Student: The target is a probable acetyltransferase of phosphonate metabolism from Thermus thermophilus.

Target sequence: MPWPDPIVAPTARVRGSQLARYTCVGEESVLEESVLGDYSYVMERCFLQNAHLGRFVSVAAHVCLGAPEHPLDRPSTHHFTYRSAQYGLGEDGKAFFHWRGLQKVEVDHDVWIGHGAVVLAGVRIGRGAVVGAGSVVTRDVPPYRASGPTSPPWSTSSW

Starting minibinder: SSVNLENYRNVLDSLAYAFGLPREEQERALRRIREEARTDDEADEIMEEAMESSGPRPTFLLQ

Predicted starting complex, target first:
């Protein structure tokens, strides 16, 4: 009925995000600063932060896109950041904003991200790749990750 | 030359789950991709045409 407009479940929270036509966001999912291309959907209880998805992207339930690489990396540098701010706020500001800009997740077209997967901030997932359920993705995934033509990660024993 | 058909089968399966794409439309789209698409962009256009003609519905929100 609201098509081609996005359909956002009542309990989902969408902020600072752009949703294209024929998109869906499932119950209890949270999208912040993210982009969904045409025919892309996010099932229930996902968390997307600074995630830029192309078209025809399938995000299963309980997926996290944009997880920090090391939860304590930035807080543990607090003393250094404080001292840098004393000498030049502009430098800290520029370096910090540049670093945050590199923390986006890019998901190209035709990607499937399996149930419970976690994709770290800064990762790029190539067109047509499949991210297996429960995977923790810490590095870029090449297009059509079934790099061997017969064994995509989501179809094999790690499940 | 040819696109990766197994990947497009997976995408079409997801569209059936998420948007209610009928099986006959999935099979028609995959056949068209196999026979007509020389690039991934062409395959995506075929999938878009299948979705537009079927009138998508977000089925996982209707449970």
């Amino acid at each position: 009925m609201p098509w081609p407009d996005p359909i956002v479940a009542p309990t989902a929270r969408v902020r600072g995000s752009q949703l294209a036509r024929y998109t869906c966001v499932g119950e209890e999912s949270v999208l912040e600063e993210s982009v969904l291309g045409d025919y892309s959907y996010v099932m229930e209880r996902c968390f997307l932060q600074n995630a830029h998805l192309g078209r025809f992207v399938s995000v299963a339930a309980h997926v996290c896109l944009g997880a920090p690489e090391h939860p304590l990396d930035r807080p543990s540098t607090h003393h250094f950041t404080y001292r840098s701010a004393q000498y030049g706020l502009g430098e800290d500001g520029k370096a910090f904003f540049h670093w945050r800009g590199l923390q986006k997740v890019e998901v190209d077209h035709d990607v499937w991200i399996g149930h419970g997967a976690v994709v770290l901030a800064g990762v790029r997932i190539g067109r047509g790749a499949v991210v297996g359920a429960g995977s923790v993705v810490t590095r870029d995934v090449p297009p059509y990750r079934a790099s061997g033509p017969t064994s995509p990660p989501w179809s094999t024993s790690s499940w | 030359s040819s696109v990766n058909l197994e990947n497009y089968r997976n995408v079409l399966d997801s569209l059936a789950y998420a948007f209610g794409l009928p099986r006959e439309e999935q099979e028609r789209a995959l056949r068209r991709i196999r026979e007509e698409a020389r690039t991934d962009d062409e395959a995506d256009e075929i999938m878009e045409e299948a979705m537009e003609s079927s009138g998508p519905r977000p089925t996982f929100l209707l449970q």

Tutor: Every structure and binding effect here comes from modeling, not measurement.

Student: Binder D44 forms salt bridges with target R55 and R127 and touches F56, near the like-charged D110. Does D44Y strengthen or weaken the complex?

Tutor: It is predicted to weaken it. Tyrosine rests against target R55, F56 and D110, but losing both salt bridges probably outweighs any relief from repulsion.

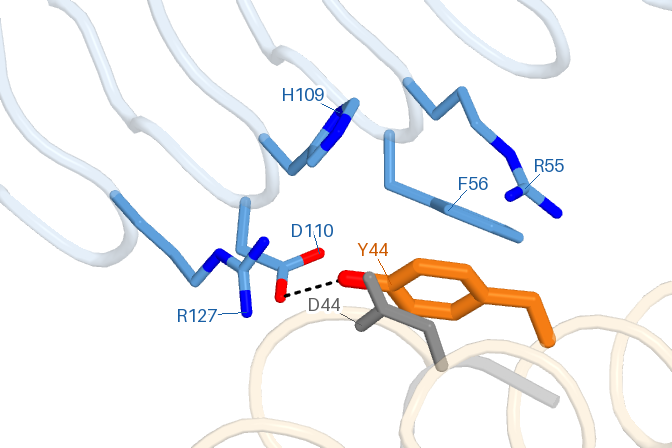
D44Y near target R55, F56, D110 and R127, with the old side chain gray, the new one orange and target residues blue. Dashes in these pictures mark polar contacts in a single prediction; a bond that most other predictions lack is treated as absent in the text.

Student: Binder E48 pairs with target R21 and R55 and touches Y39, close to D38. Is E48W a gain-of-affinity mutation?

Tutor: No, predicted affinity is essentially unchanged. Tryptophan lies against target D38, Y39 and F56, perhaps making up for the lost charge pairs.

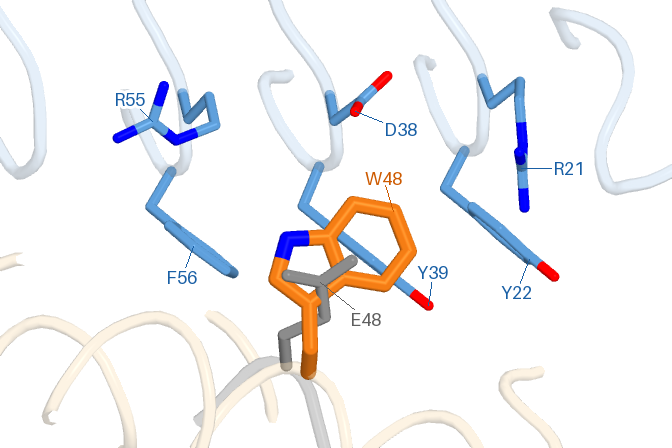
E48W near target R21, D38, Y39, R55 and F56.

Student: Binder N7 touches target Y144, L15 touches F56, and F19 touches C24 and Y41. How do N7E, L15K and F19L together alter the interaction?

Tutor: The modeled interaction is greatly diminished, with no reliable placement of the binder. Putting lysine against target F56 may be costly, but the three effects cannot be separated.

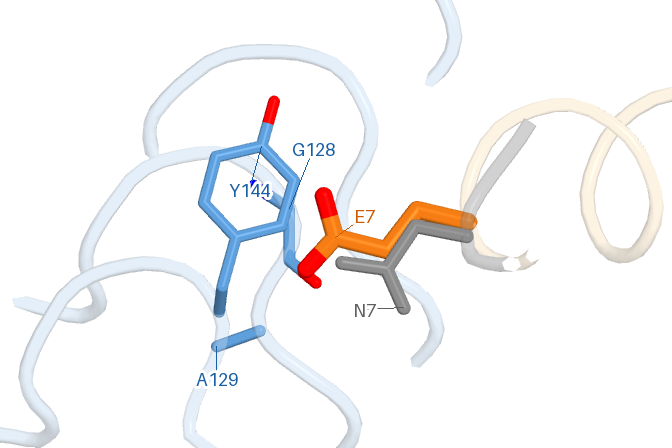
N7E, laid onto the earlier pose, near target G128, A129 and Y144.

Student: Binder Y17 rests on target M43. Is the Y17F variant predicted to bind more strongly?

Tutor: No, it appears comparable. Phenylalanine meets target Y41, M43 and W154, suggesting the hydroxyl is dispensable.

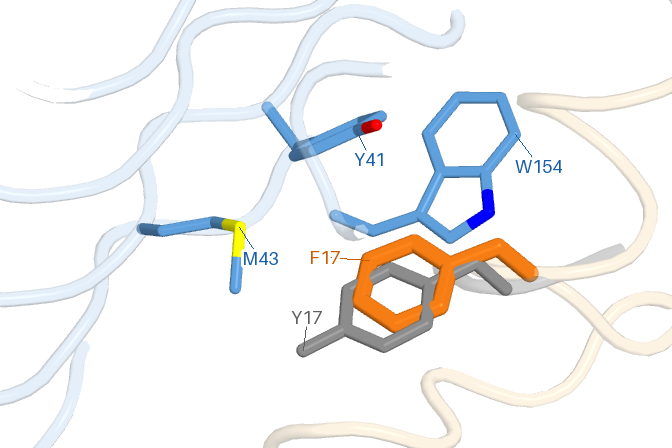
Y17F near target Y41, M43 and W154.

Student: Binder M47 leans on target F56. Would M47N strengthen the grip?

Tutor: No, the predicted grip is far weaker, and the binder's position becomes uncertain. Short, polar asparagine probably cannot cover that aromatic ring as methionine does.

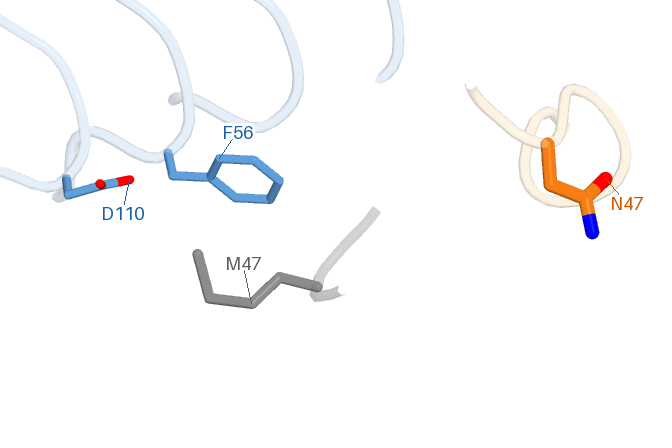
M47N, laid onto the earlier pose, near target F56 and D110.

Student: Binder S14 hydrogen-bonds to target S58. True or false: S14T would boost affinity.

Tutor: False; predicted affinity falls sharply, and no trustworthy pose emerges. Threonine keeps a hydroxyl, but branching beside the backbone may crowd the site or strain the helix.

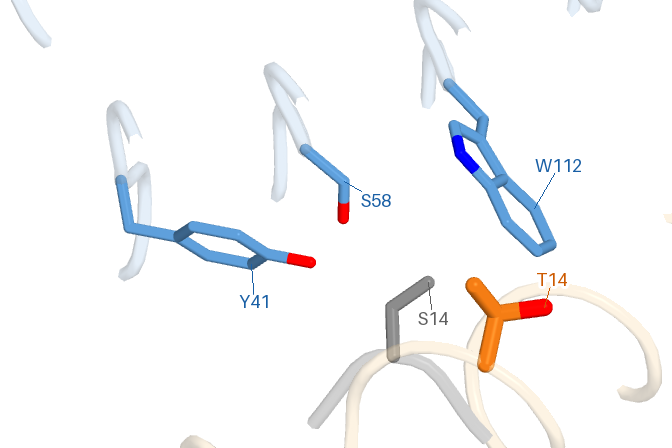
S14T, laid onto the earlier pose, near target Y41, S58 and W112.

Student: Binder F19 sits against target C24 and Y41. Does F19Y strengthen or weaken the complex?

Tutor: It weakens the modeled complex. Tyrosine instead touches target P4, I7 and Y22 and hydrogen-bonds to the backbone of D5 and T23. Satisfying the hydroxyl may pull the ring from a better seat.

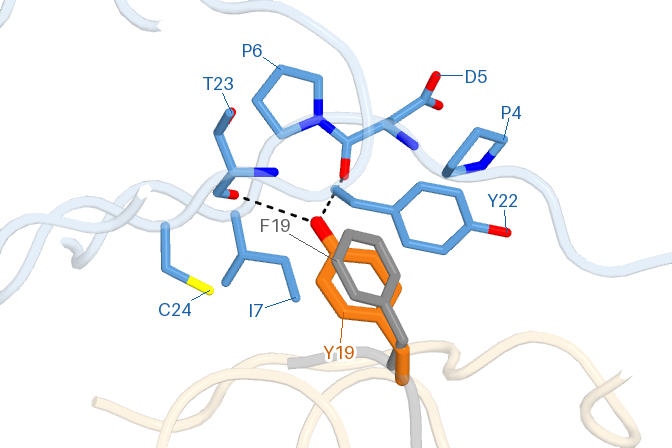
F19Y, with the old binder laid onto the new pose, near target P4, D5, I7, Y22 and T23.

Student: Binder Y8 hydrogen-bonds to target D110, V11 touches F56 and D110, and E48 pairs with R21 and R55. Do Y8K, V11R and E48Q together gain affinity?

Tutor: No, they reduce predicted affinity. Both new positive residues pair with target D110, and binder R11 adds hydrogen bonds. However, binder Q48 keeps only its contact with target Y39, and D40 loses its salt bridge to target R127. The losses seem to dominate, though no single mutation can be blamed.

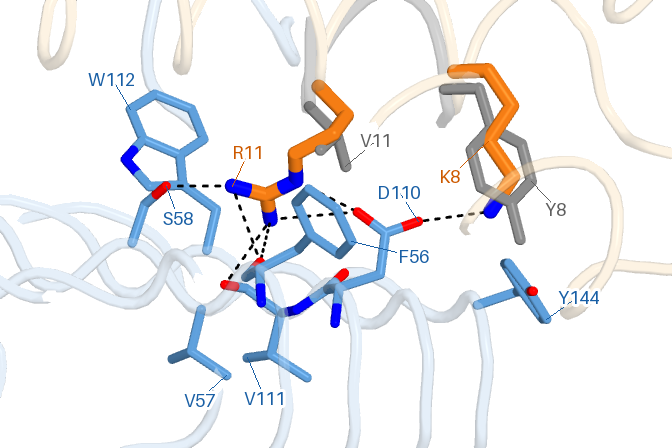
V11R and Y8K near target F56, S58, D110 and V111.

Student: Binder D41 forms a salt bridge with target R127. How does D41E alter the interaction?

Tutor: It leaves the predicted strength about the same. Glutamate only grazes target R127, while binder Y8 gains a hydrogen bond to it, possibly compensating.

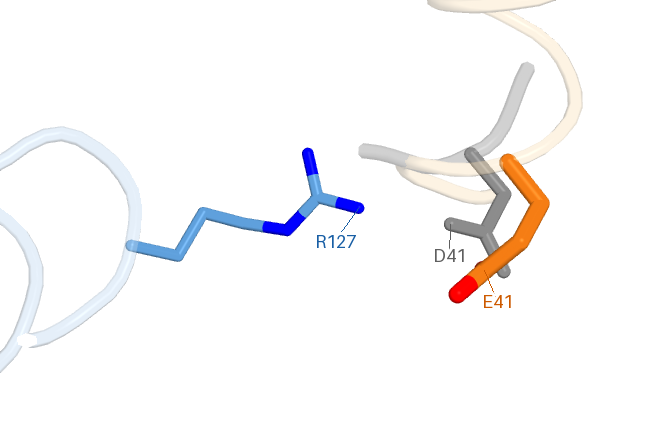
D41E near target R127.

Student: Back to binder S14 and its hydrogen bond with target S58. Is the S14R variant predicted to bind more strongly?

Tutor: Yes, it appears to, and it becomes the working design. Arginine keeps that bond, lies against target S58 and W112, and hydrogen-bonds to the backbone of D110. Unlike threonine, it is slender near the helix, which probably lets it reach further without crowding.

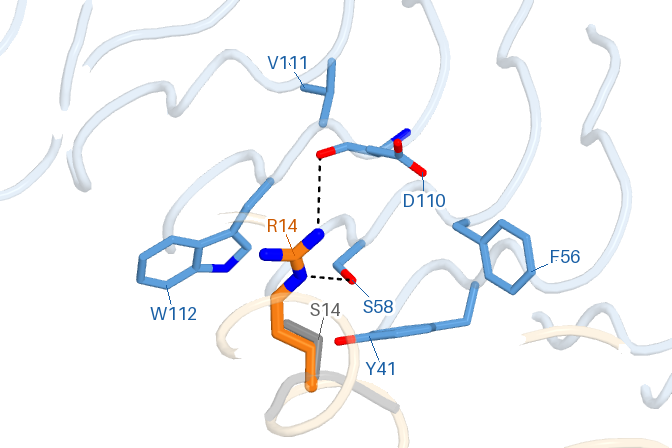
S14R near target S58, D110 and W112.

Student: Binder A18 touches target Y41, M47 touches F56, and R28 has no lasting partner. Would A18S, R28A and M47L strengthen the grip?

Tutor: No, the modeled grip is much weaker. Serine hydrogen-bonds to target Y41, leucine still meets F56, and alanine stays out of contact. Binder F19 loses target C24, hinting at a poorer fit, but the cause is unresolved.

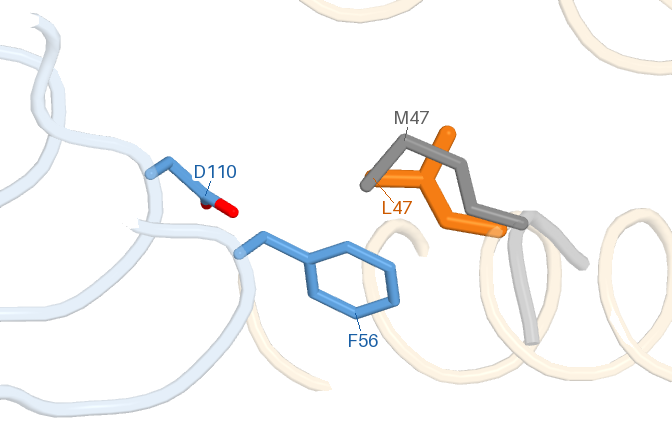
M47L near target F56 and D110.

Student: Binder R57, in the tail loop, rests on target W3. True or false: R57K would boost affinity.

Tutor: False; computed affinity goes down. Lysine keeps the charge but makes no stable contact, so arginine's flat end may suit the tryptophan ring better.

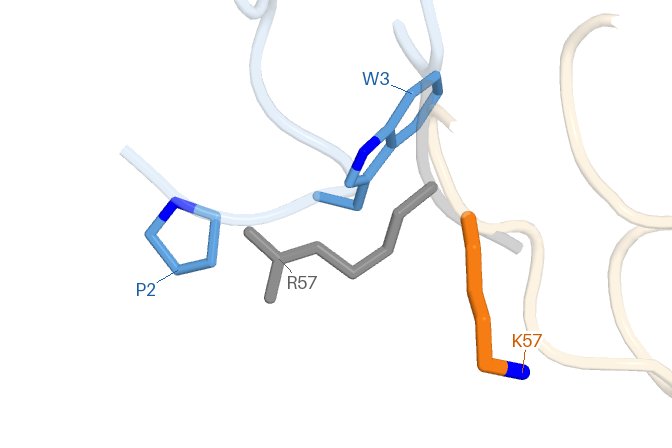
R57K near target P2 and W3.

Student: Binder E45 has no consistent target contact. Does E45D strengthen or weaken the complex?

Tutor: The prediction is a weaker complex. Aspartate gains a salt bridge with target R55, while binder Y8 loses its bond to target D110. Aspartate's poorer fit in helices might contribute.

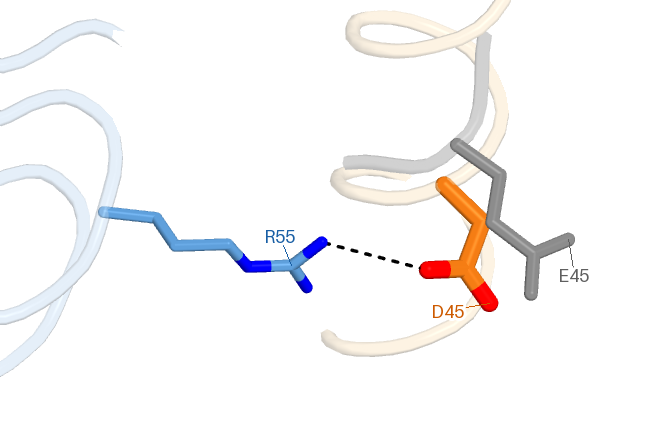
E45D near target R55.

Student: Again taking binder R57, which lies on target W3, is R57P a gain-of-affinity mutation?

Tutor: No, it greatly reduces predicted affinity. Proline scarcely reaches target W3 and may also force the loop into an unsuitable shape.

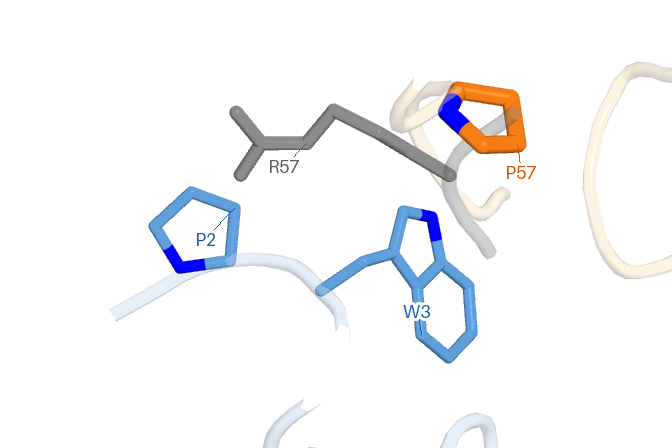
R57P near target P2 and W3.

Student: Binder D13 has no regular partner, A18 touches target Y41, and D40 bonds to R127 and Y144. How do D13Y, A18S and D40P alter the interaction?

Tutor: It is severely diminished in the model, leaving no dependable pose to interpret. A18S recurs from an earlier poor variant, but again is not alone.

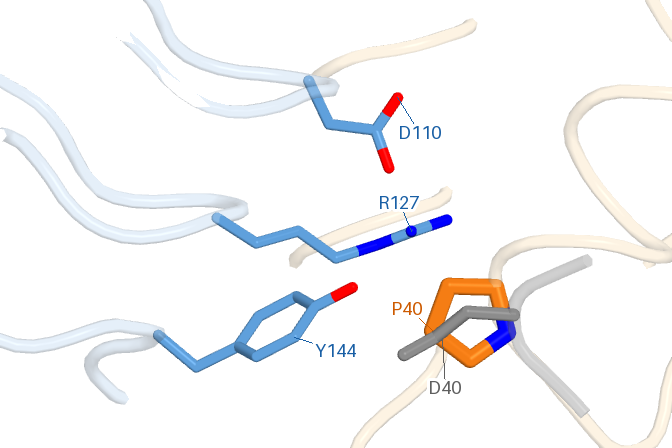
D40P, laid onto the earlier pose, near target D110, R127 and Y144.

Student: Binder P58 nestles against target W3, I7 and C24. Is the P58S variant predicted to bind more strongly?

Tutor: No, it appears to bind more weakly. Serine holds none of those contacts, probably because it lacks proline's rigid, nonpolar ring.

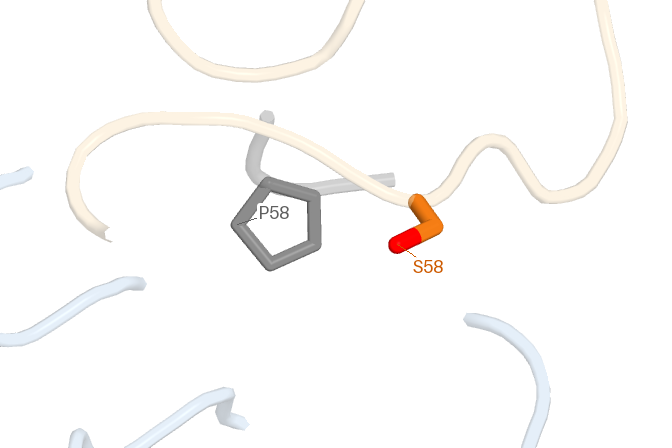
P58S, with the old binder laid onto the new pose and no target residue close enough to draw.

Student: Binder N4 and N7 touch target Y144, and D40 bonds to R127 and Y144. Would N4P, N7Y and D40P strengthen the grip?

Tutor: Yes, predicted binding strengthens, and all three join S14R in the working design. Binder P4 touches target Y144, while Y7 covers V130 and Y144 and hydrogen-bonds to the latter's backbone. Binder P40 gives up the salt bridge but keeps a backbone hydrogen bond with target R127. Fuller packing around target Y144 may explain the gain, though the credit belongs to the set.

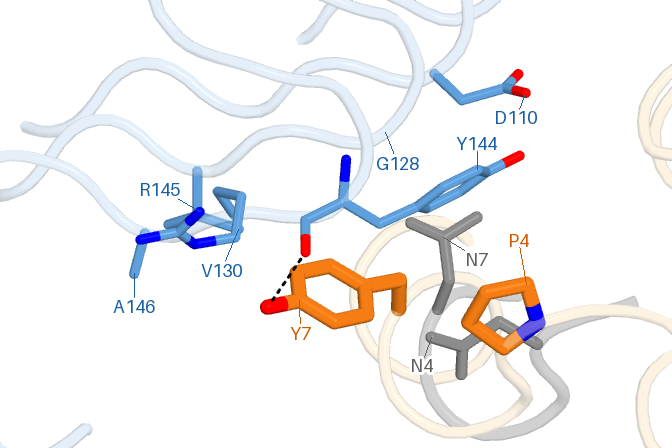
N7Y and N4P near target V130 and Y144.

Student: Binder D13 and E45 lack steady partners, and A18 touches target Y41. True or false: D13Y, A18S and E45D would boost affinity.

Tutor: False; predicted affinity drops steeply. Tyrosine reaches target W154, serine bonds to Y41 and aspartate pairs with R55, yet binder Y8 loses contacts with target D110 and Y144. All three variants containing A18S fare much worse, so a polar group may be unwelcome there, but it is never tested alone.

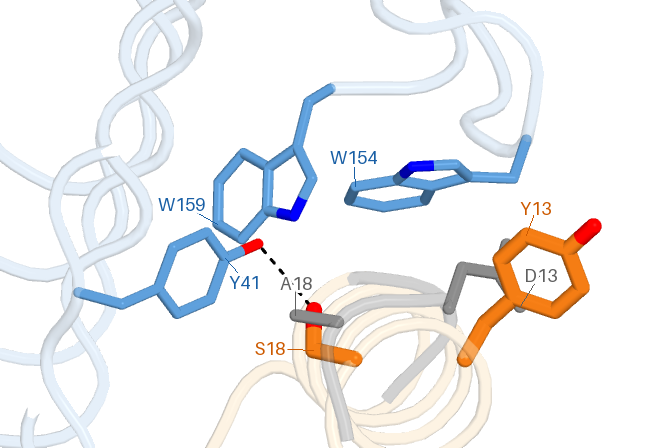
A18S and D13Y near target Y41, W154 and W159.

Student: Binder M51 rests on target Y39. Does M51L strengthen or weaken the complex?

Tutor: Neither, by the prediction. Leucine keeps that contact, so either nonpolar side chain seems adequate.

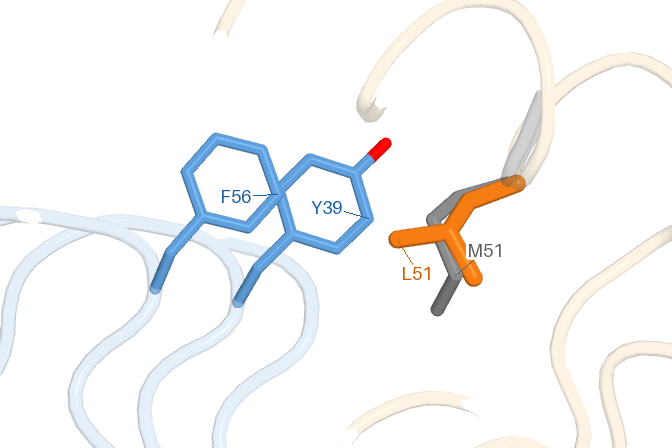
M51L near target Y39 and F56.

Student: Which design comes out best overall?

Tutor: The working design with N4P, N7Y, S14R and D40P, predicted to bind far better than the start.

Final sequence: SSVPLEYYRNVLDRLAYAFGLPREEQERALRRIREEARTPDEADEIMEEAMESSGPRPTFLLQ

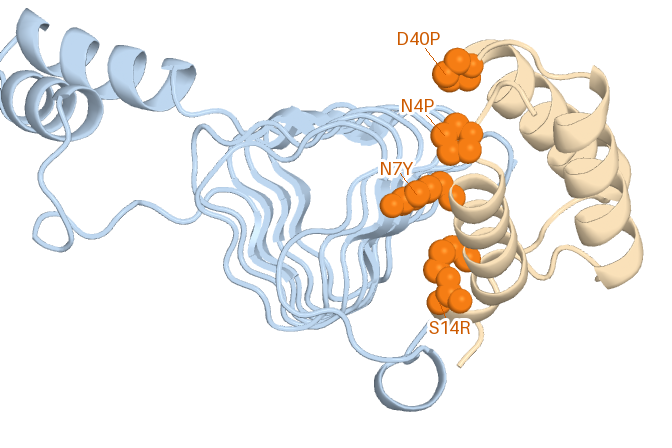
The final complex, with the target pale blue, the binder pale orange and the changed side chains as orange spheres.

Student: What does this target want from a binder?

Tutor: The predictions favor nonpolar cover for its aromatic residues. Binder V11, L15 and M47 surround target F56, A18 and F19 meet target Y41, and P4, Y7 and Y8 gather around target Y144. In the tail, they favor arginine at 57 and proline at 58, by target W3. Binder position 14 does best with arginine reaching target W112, and 44 with an acid facing target R55 and R127. Positions 17, 41, 48 and 51 each tolerate the single replacement tried.

They disfavor asparagine at binder position 47, threonine at 14, tyrosine at 19 or 44, aspartate at 45 and, less certainly, serine at 18. An added hydrogen bond or salt bridge often fails to improve predicted binding when existing contacts are lost along the way.